Engineer: The target is hydrogenase maturation factor HypA from unclassified candidate division Zixibacteria.

Target sequence: MLTGGKMEPVMHELRVATEIMEIVRQEMIRRKLTGIKEVGVRLGALSGFDAEALAFSFEAAVVDTALDGARLKIEQVPVKGKCRSCGRDFEVNEFVFICPHCGSGEMDMTQGEELDITYLVEDKP

Starting minibinder sequence: QLDLDFEGEFEVDFESEEEEAEYQAFLRRLKRSLRAMRASRAVLREIFRKFVKAFLRRMRRRRQQ

Backbone model:
């Protein structure tokens, strides 16, 4: 059994993984880096991407490129909101968009849609 | 249907029947995903090779844990 992650070849995630690779490749040129070991990514729960599929797709995308061997380190980011009725901040669990304090369904989402590259780790010989 | 028989480009050593079954299941899933794409045979082959290489690297890493 393949524990610790799914090796699902999902084309939706491959397209985004390729975009991430291109952004990192451009940054490598700008900073004159020769190899990357790790790419840090913040991934919101409402981003539309599966973390394990994205990580696997990135490992595939970088094969035979300057980034060959690089892996994503994904921080999954929960959904958070601010109630318009009572003004309180809260975390949205199980996609229930109701203020747990006052029961209002009127809220502003304050996080949960992220897809951000946050750091690179250079692969120094 | 598209002919996606690229697996012959790889020589794979399996340590068990379970590994071989996992690889074959992966190939079936990969080919299904590729058949749904609108891309040339050359592009599909490139994607196939990248995913197979990634899969085999993960399989080998698991052996060394």

Analyst: All structures and binding changes here are computed predictions, not experimental observations.

Engineer: Is R29S/R60E expected to increase the binder's affinity for the target?

Analyst: Yes, an increase is expected, and this becomes the working design. In the binder's first helix, R29 forms a salt bridge with target E8 and rests against P9, whereas serine only grazes E8. Position 60, in the second helix, has no lasting contact either way. Binder R58 gains a salt bridge to target E52, while it and binder F55 lose contact with target M7. These trades don't clearly explain the gain.

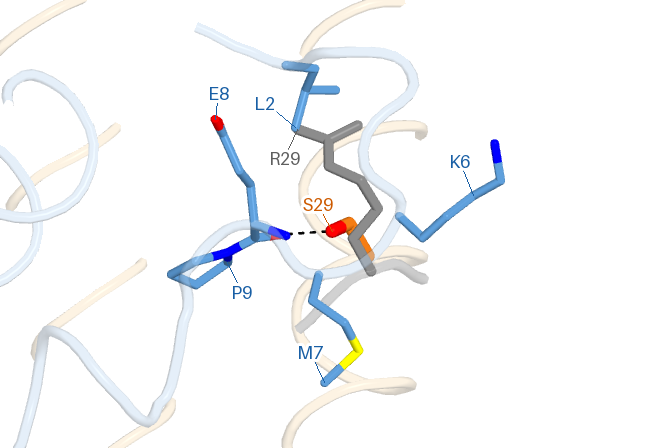
R29S is shown near target E8 and P9, with the old side chain gray, the new one orange and target residues blue. In every panel, a dashed line is a polar contact in that particular model; the text follows the consensus of the predictions, so the two can differ.

Engineer: Which direction does predicted binding move with S33W/K50I?

Analyst: Sharply downward. In the working design, binder S33 brushes target E8 and P9. Binder K50 lies against target A60 and V63 and hydrogen bonds to the backbone of A61 and V63. The mutant cannot be placed reliably. Isoleucine cannot make those side-chain hydrogen bonds, and tryptophan may be too bulky, so either could be responsible.

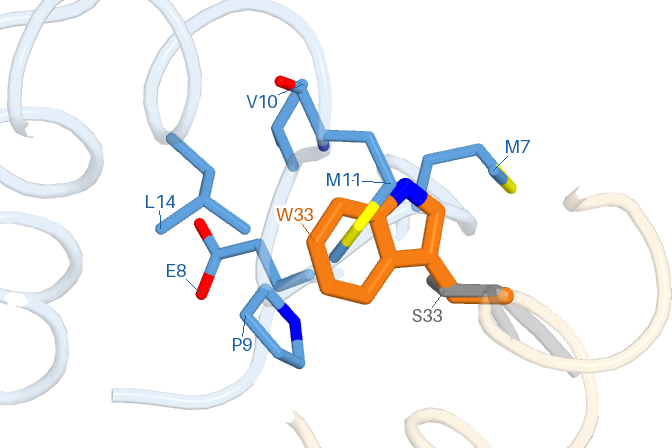
S33W is overlaid on the earlier design's pose, near target E8, P9, V10 and M11.

Engineer: Compared with the working design, does I47V/R58F have improved predicted binding?

Analyst: No, it declines steeply. Shortening binder I47 removes a faint contact with target L14. Binder R58 forms salt bridges with target E52 and E59 and leans on F56, while phenylalanine there meets only target M1. Losing a positive charge between two acids is a plausible cause, though the mutations aren't separated.

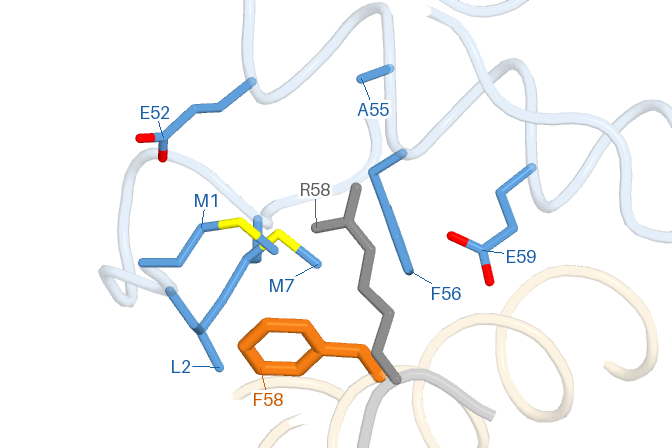
R58F is shown with target M1, E52, F56 and E59.

Engineer: What is the predicted binding consequence of F51Y/A54N?

Analyst: Decline, and a large one. Binder F51 sits among target L14, F56, S57 and A60, and binder A54 fits against target F56, E59 and A60. The mutant has no dependable bound structure. Both mutations bring polar groups to a mostly nonpolar patch, where burying them is probably costly.

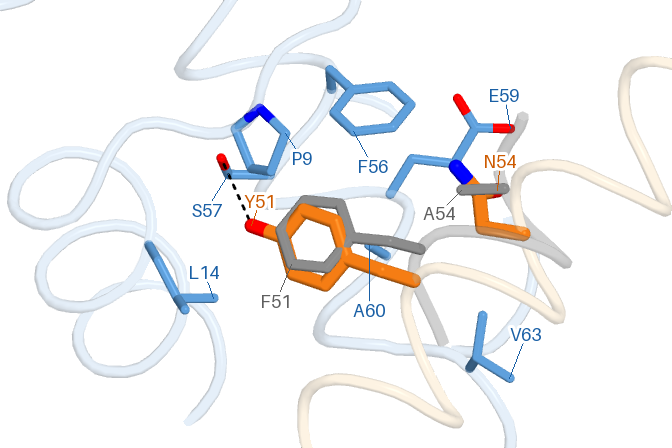
F51Y/A54N is shown with target L14, F56, S57, E59 and A60.

Engineer: Is K50R/A54V likely to make the binder stickier toward the target?

Analyst: No, it is predicted to be less sticky. Arginine at binder position 50 still touches target A60 and V63 and bonds to the A61 backbone, but loses the bond to V63. Valine keeps alanine's neighbors. Elsewhere, binder F55 leaves target F56, and binder E46 comes near the similarly charged target D64. The larger side chains may shift the second helix.

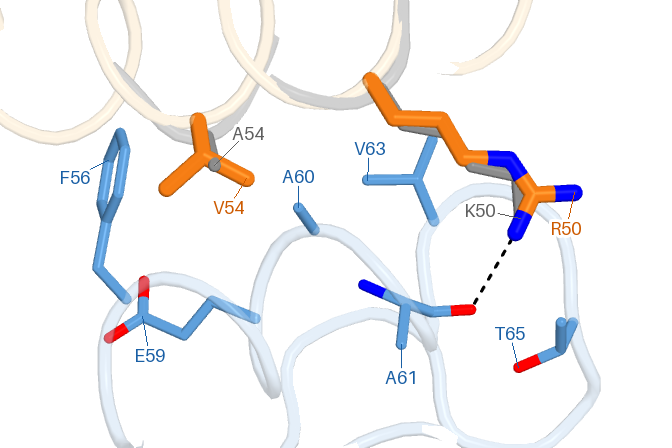
K50R/A54V is shown with target F56, E59, A60, A61 and V63.

Engineer: Pick the word for the modelled binding of K50G/R57D: stronger or weaker?

Analyst: Much weaker. No trustworthy placement emerges, so I can only reason from the old contacts. Glycine removes the binder lysine that reaches the target backbone, and may loosen the helix. Binder R57 pairs with target D68, which an aspartate would probably repel.

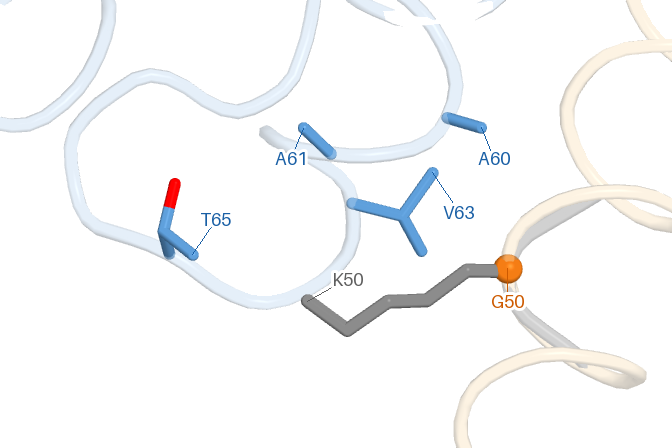
K50G is overlaid on the earlier design's pose, beside target A60, A61, V63 and T65.

Engineer: Is E18Q/E20R expected to raise affinity?

Analyst: Yes, a rise is expected, and both mutations join R29S/R60E in the working design. Neither of these first-helix positions holds a target contact before or after. Elsewhere, binder M59 and R62 now meet target L2. A more positive binder may suit this acidic site, but direct contacts at the mutated positions offer no explanation.

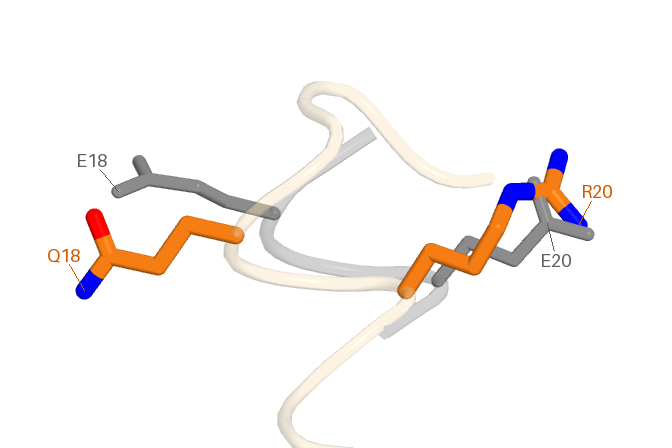
E18Q/E20R is shown with no target residue near enough to draw.

Engineer: Which way does computed binding go with K50E/K53Q?

Analyst: Far downward. Binder K50 and K53 both lie along target V63, with K50 bonding to the target backbone and K53 forming a salt bridge to target D64. The mutant's position is uncertain. Glutamate cannot donate lysine's hydrogen bonds and glutamine cannot form the salt bridge, so this target loop probably loses useful partners.

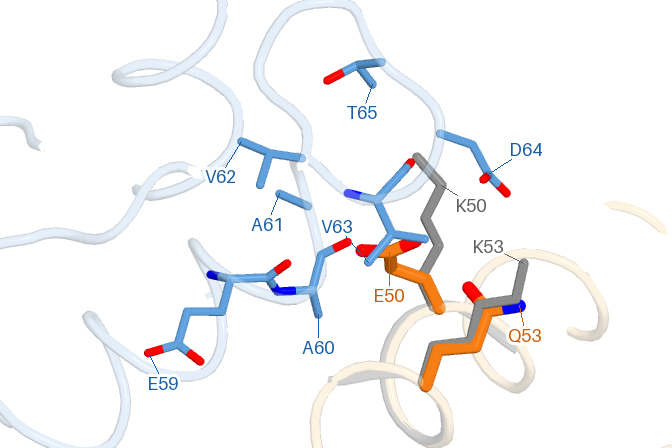
K50E/K53Q is overlaid on the earlier design's pose, near target A61, V63 and D64.

Engineer: Does L30E/R62N improve on the working design's predicted binding?

Analyst: No, it falls a long way. Binder L30 only skims target M7, and binder R62 rests on target L2. With no reliable structure for the mutant, these modest contacts hardly explain so large a drop. Glutamate might be poorly tolerated beside a nonpolar surface, and both mutations make the binder less positive.

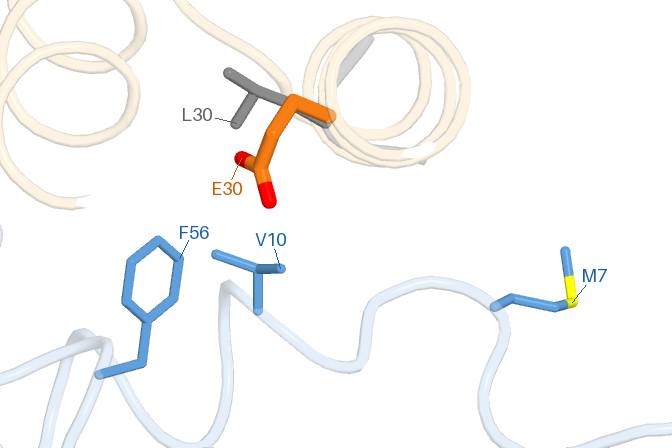
L30E is shown with target M7, V10 and F56.

Engineer: How would you sum up the predicted effect of K50W/R61E on binding?

Analyst: A large decline. Tryptophan replaces binder K50's flexible reach to the target backbone with a bulky ring. Binder R61 forms a salt bridge with target E59 but also lies against the positive target R71, so reversing its charge could cut both ways. The new contacts can't be established, which leaves the cause open.

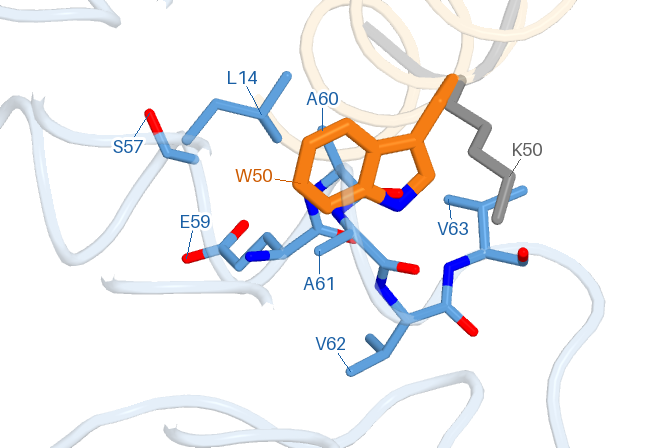
K50W is overlaid on the earlier design's pose, near target A60, A61 and V63.

Engineer: Is F55Y/R57Q likely to give a stickier binder?

Analyst: No, the prediction is less sticky. Binder F55 touches target L2, T3 and F56, and tyrosine keeps only F56. Glutamine at binder position 57 reduces the salt bridge with target D68 to a glancing contact. Binder M59 and R62 also let go of target L2. Both the lost charge pair and the reduced packing could contribute.

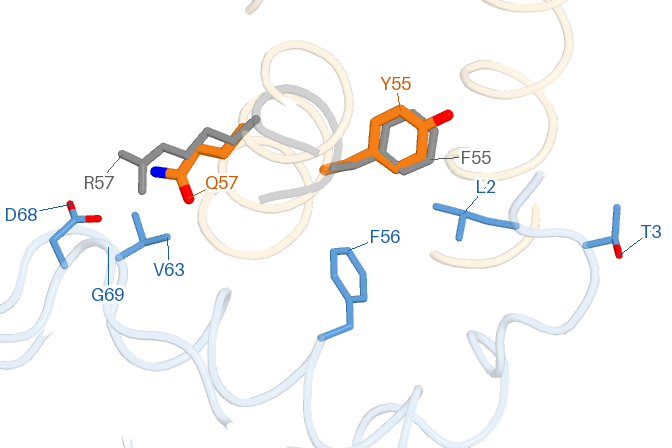
F55Y/R57Q is shown with target L2, T3, F56 and D68.

Engineer: Is predicted binding stronger or weaker for I47V/A54G?

Analyst: Far weaker. In the working design, binder I47 sits against target L14, and binder A54 against target F56, E59 and A60. The mutant finds no convincing bound arrangement. Both mutations trim nonpolar surface, and glycine may also destabilize the helix.

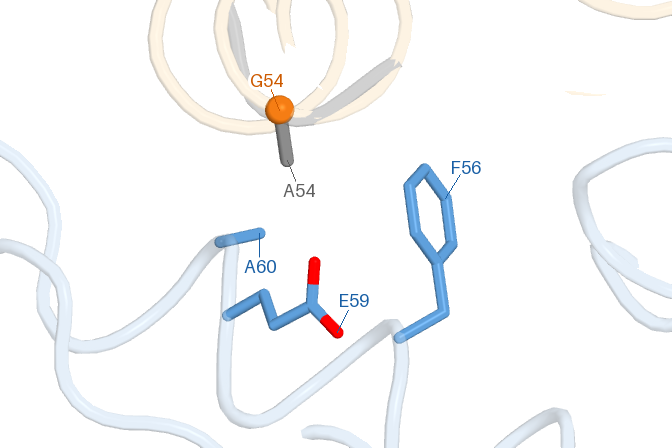
A54G is overlaid on the earlier design's pose, facing target F56, E59 and A60.

Engineer: Should we expect S33M/V43E to increase affinity?

Analyst: Yes, an increase is expected, and the working design takes on both. Binder S33 touches only target V10, whereas methionine reaches P9, V10, M11 and L14. Binder position 43 has no persistent contact in either form. The gain comes even though binder K50 loses target A60 and its bond to A61, and binder M59 loses target L2. A flexible nonpolar chain filling this hydrophobic patch is the likeliest reason, although S33M is not tested alone.

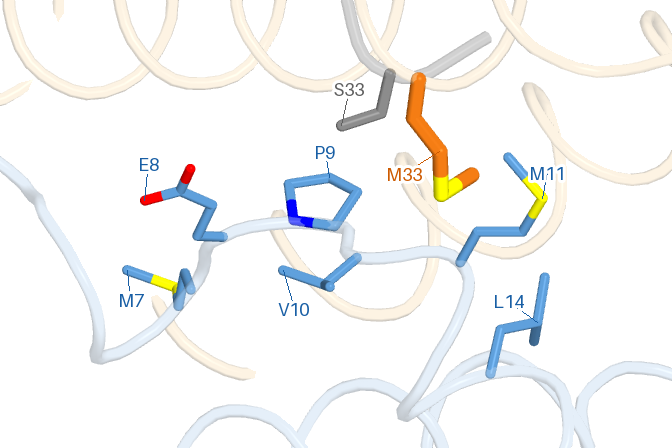
S33M is shown with target P9, V10, M11 and L14.

Engineer: In which direction does A54K/R62M move modelled binding?

Analyst: Steeply downward. Binder R62 now only brushes target M7, while binder A54 remains tucked against target F56, E59 and A60. The mutant can't be positioned with confidence. Lysine probably crowds that close fit, despite the acid nearby, though R62M may contribute.

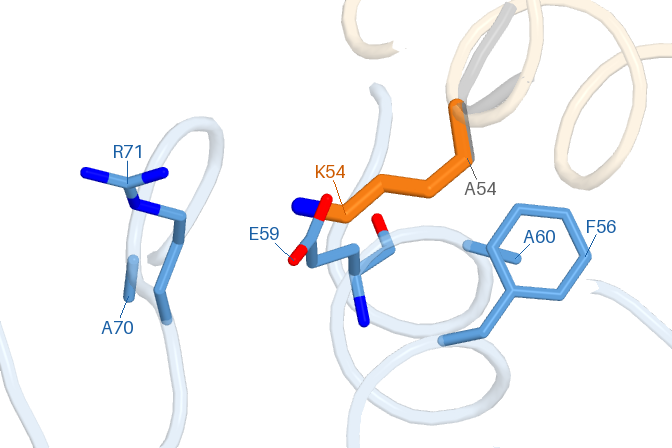
A54K is overlaid on the earlier design's pose, near target F56, E59 and A60.

Engineer: Against the working design, is predicted binding improved with M37I/R61E?

Analyst: No, it is about on a par, so neither mutation is kept. Isoleucine in the binder's loop touches target M11, as methionine does. Glutamate at binder position 61 trades the salt bridge with target E59 for one with R71, and binder K50 regains target A60. Either charge seems to find a partner, which suggests K50W is the main problem in K50W/R61E.

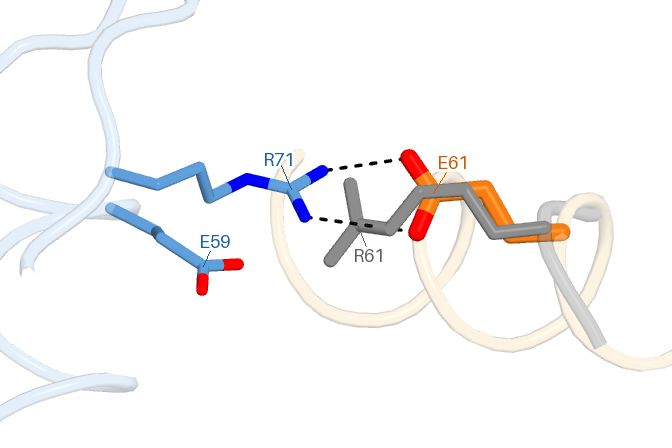
R61E is shown with target E59 and R71.

Engineer: Briefly, what is the computed binding consequence of E46D/A54Q?

Analyst: A large decline. Aspartate at binder position 46 no longer sits near the negative target D64, and glutamine retains alanine's target neighbors. Binder S29 gains contact with target E8. However, binder K50 loses its backbone bond to target V63, and binder R61 loses target E59 and R71. The longer residue at 54 may push the helix out of place.

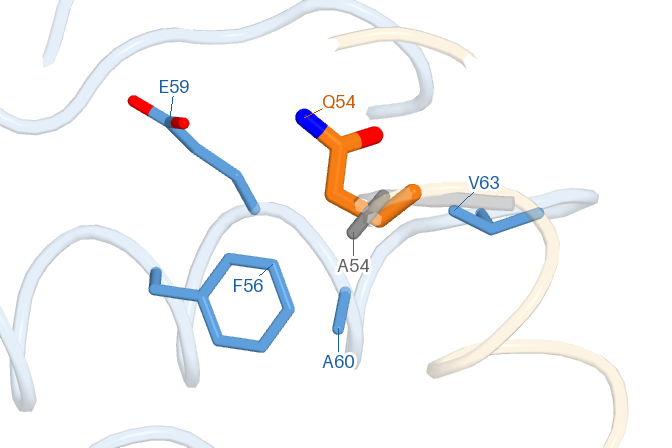
A54Q is shown with target F56, E59, A60 and V63.

Engineer: Is A25M/E46D likely to make the binder stickier?

Analyst: No, binding is predicted to stay about the same, and the working design stands. Binder position 25 makes no stable contact as alanine or methionine. E46D again eases the closeness to target D64, with no evident benefit. Its apparent neutrality here points to A54Q as the cause of the previous drop.

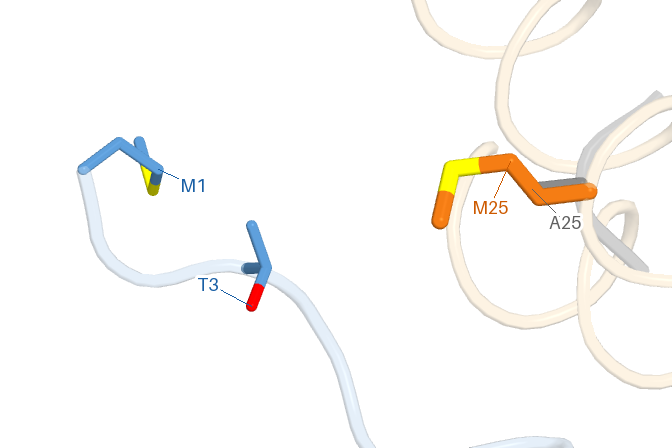
A25M is shown with target M1 and T3.

Engineer: Which word fits the predicted binding of E22Q/A54E: stronger or weaker?

Analyst: Weaker. Binder position 22 goes from no lasting contact to grazing target L2. Glutamate at binder position 54 still meets target F56, E59 and A60, but puts its negative charge beside E59, and binder R61 loses its salt bridge to that residue. Repulsion and crowding are both plausible.

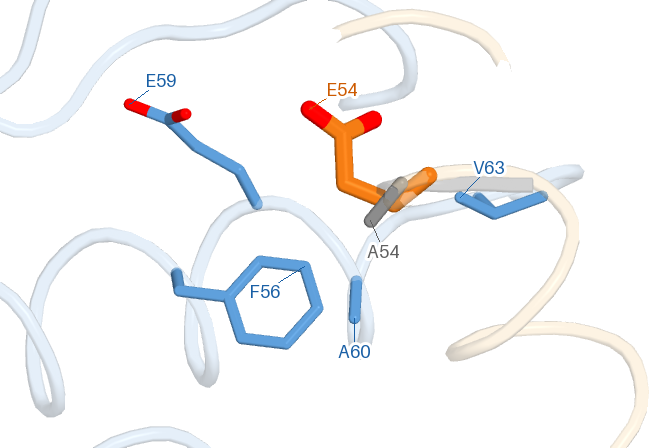
A54E is shown with target F56, E59, A60 and V63.

Engineer: Which design is best overall?

Analyst: The one carrying E18Q/E20R/R29S/S33M/V43E/R60E. It is predicted to bind far better than the starting design, and its interface is modelled with confidence.

Final sequence: QLDLDFEGEFEVDFESEQERAEYQAFLRSLKRMLRAMRASRAELREIFRKFVKAFLRRMERRRQQ

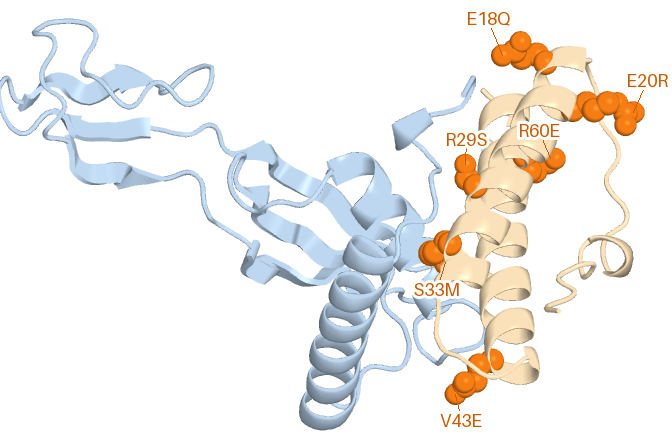
The final complex is shown with the target pale blue, the binder pale orange and the side chains that differ from the start as orange spheres.

Engineer: What does this target want from a binder?

Analyst: The predictions favor a nonpolar core bordered by positive charges, though paired mutations make each position's role an inference. Binder F26, L30, M33 and M37 cover the target's hydrophobic stretch from P9 to L14, with flexible methionine appearing to suit position 33. Binder F51 and F55 meet target F56, and designs with tyrosine at either fare worse. Binder position 54 favors alanine, since every design with a larger or smaller residue there loses ground.

Along the binder's second helix, the predictions favor K50 for the backbone of target V63, and K53, R57 and R58 for target D64, D68 and E59, respectively. Binder position 61 seems to accept either charge, and position 37 either methionine or isoleucine. The predictions argue against replacing binder K50, shortening I47, putting polar groups into the core, or removing the positive charges at 53, 57 and 58.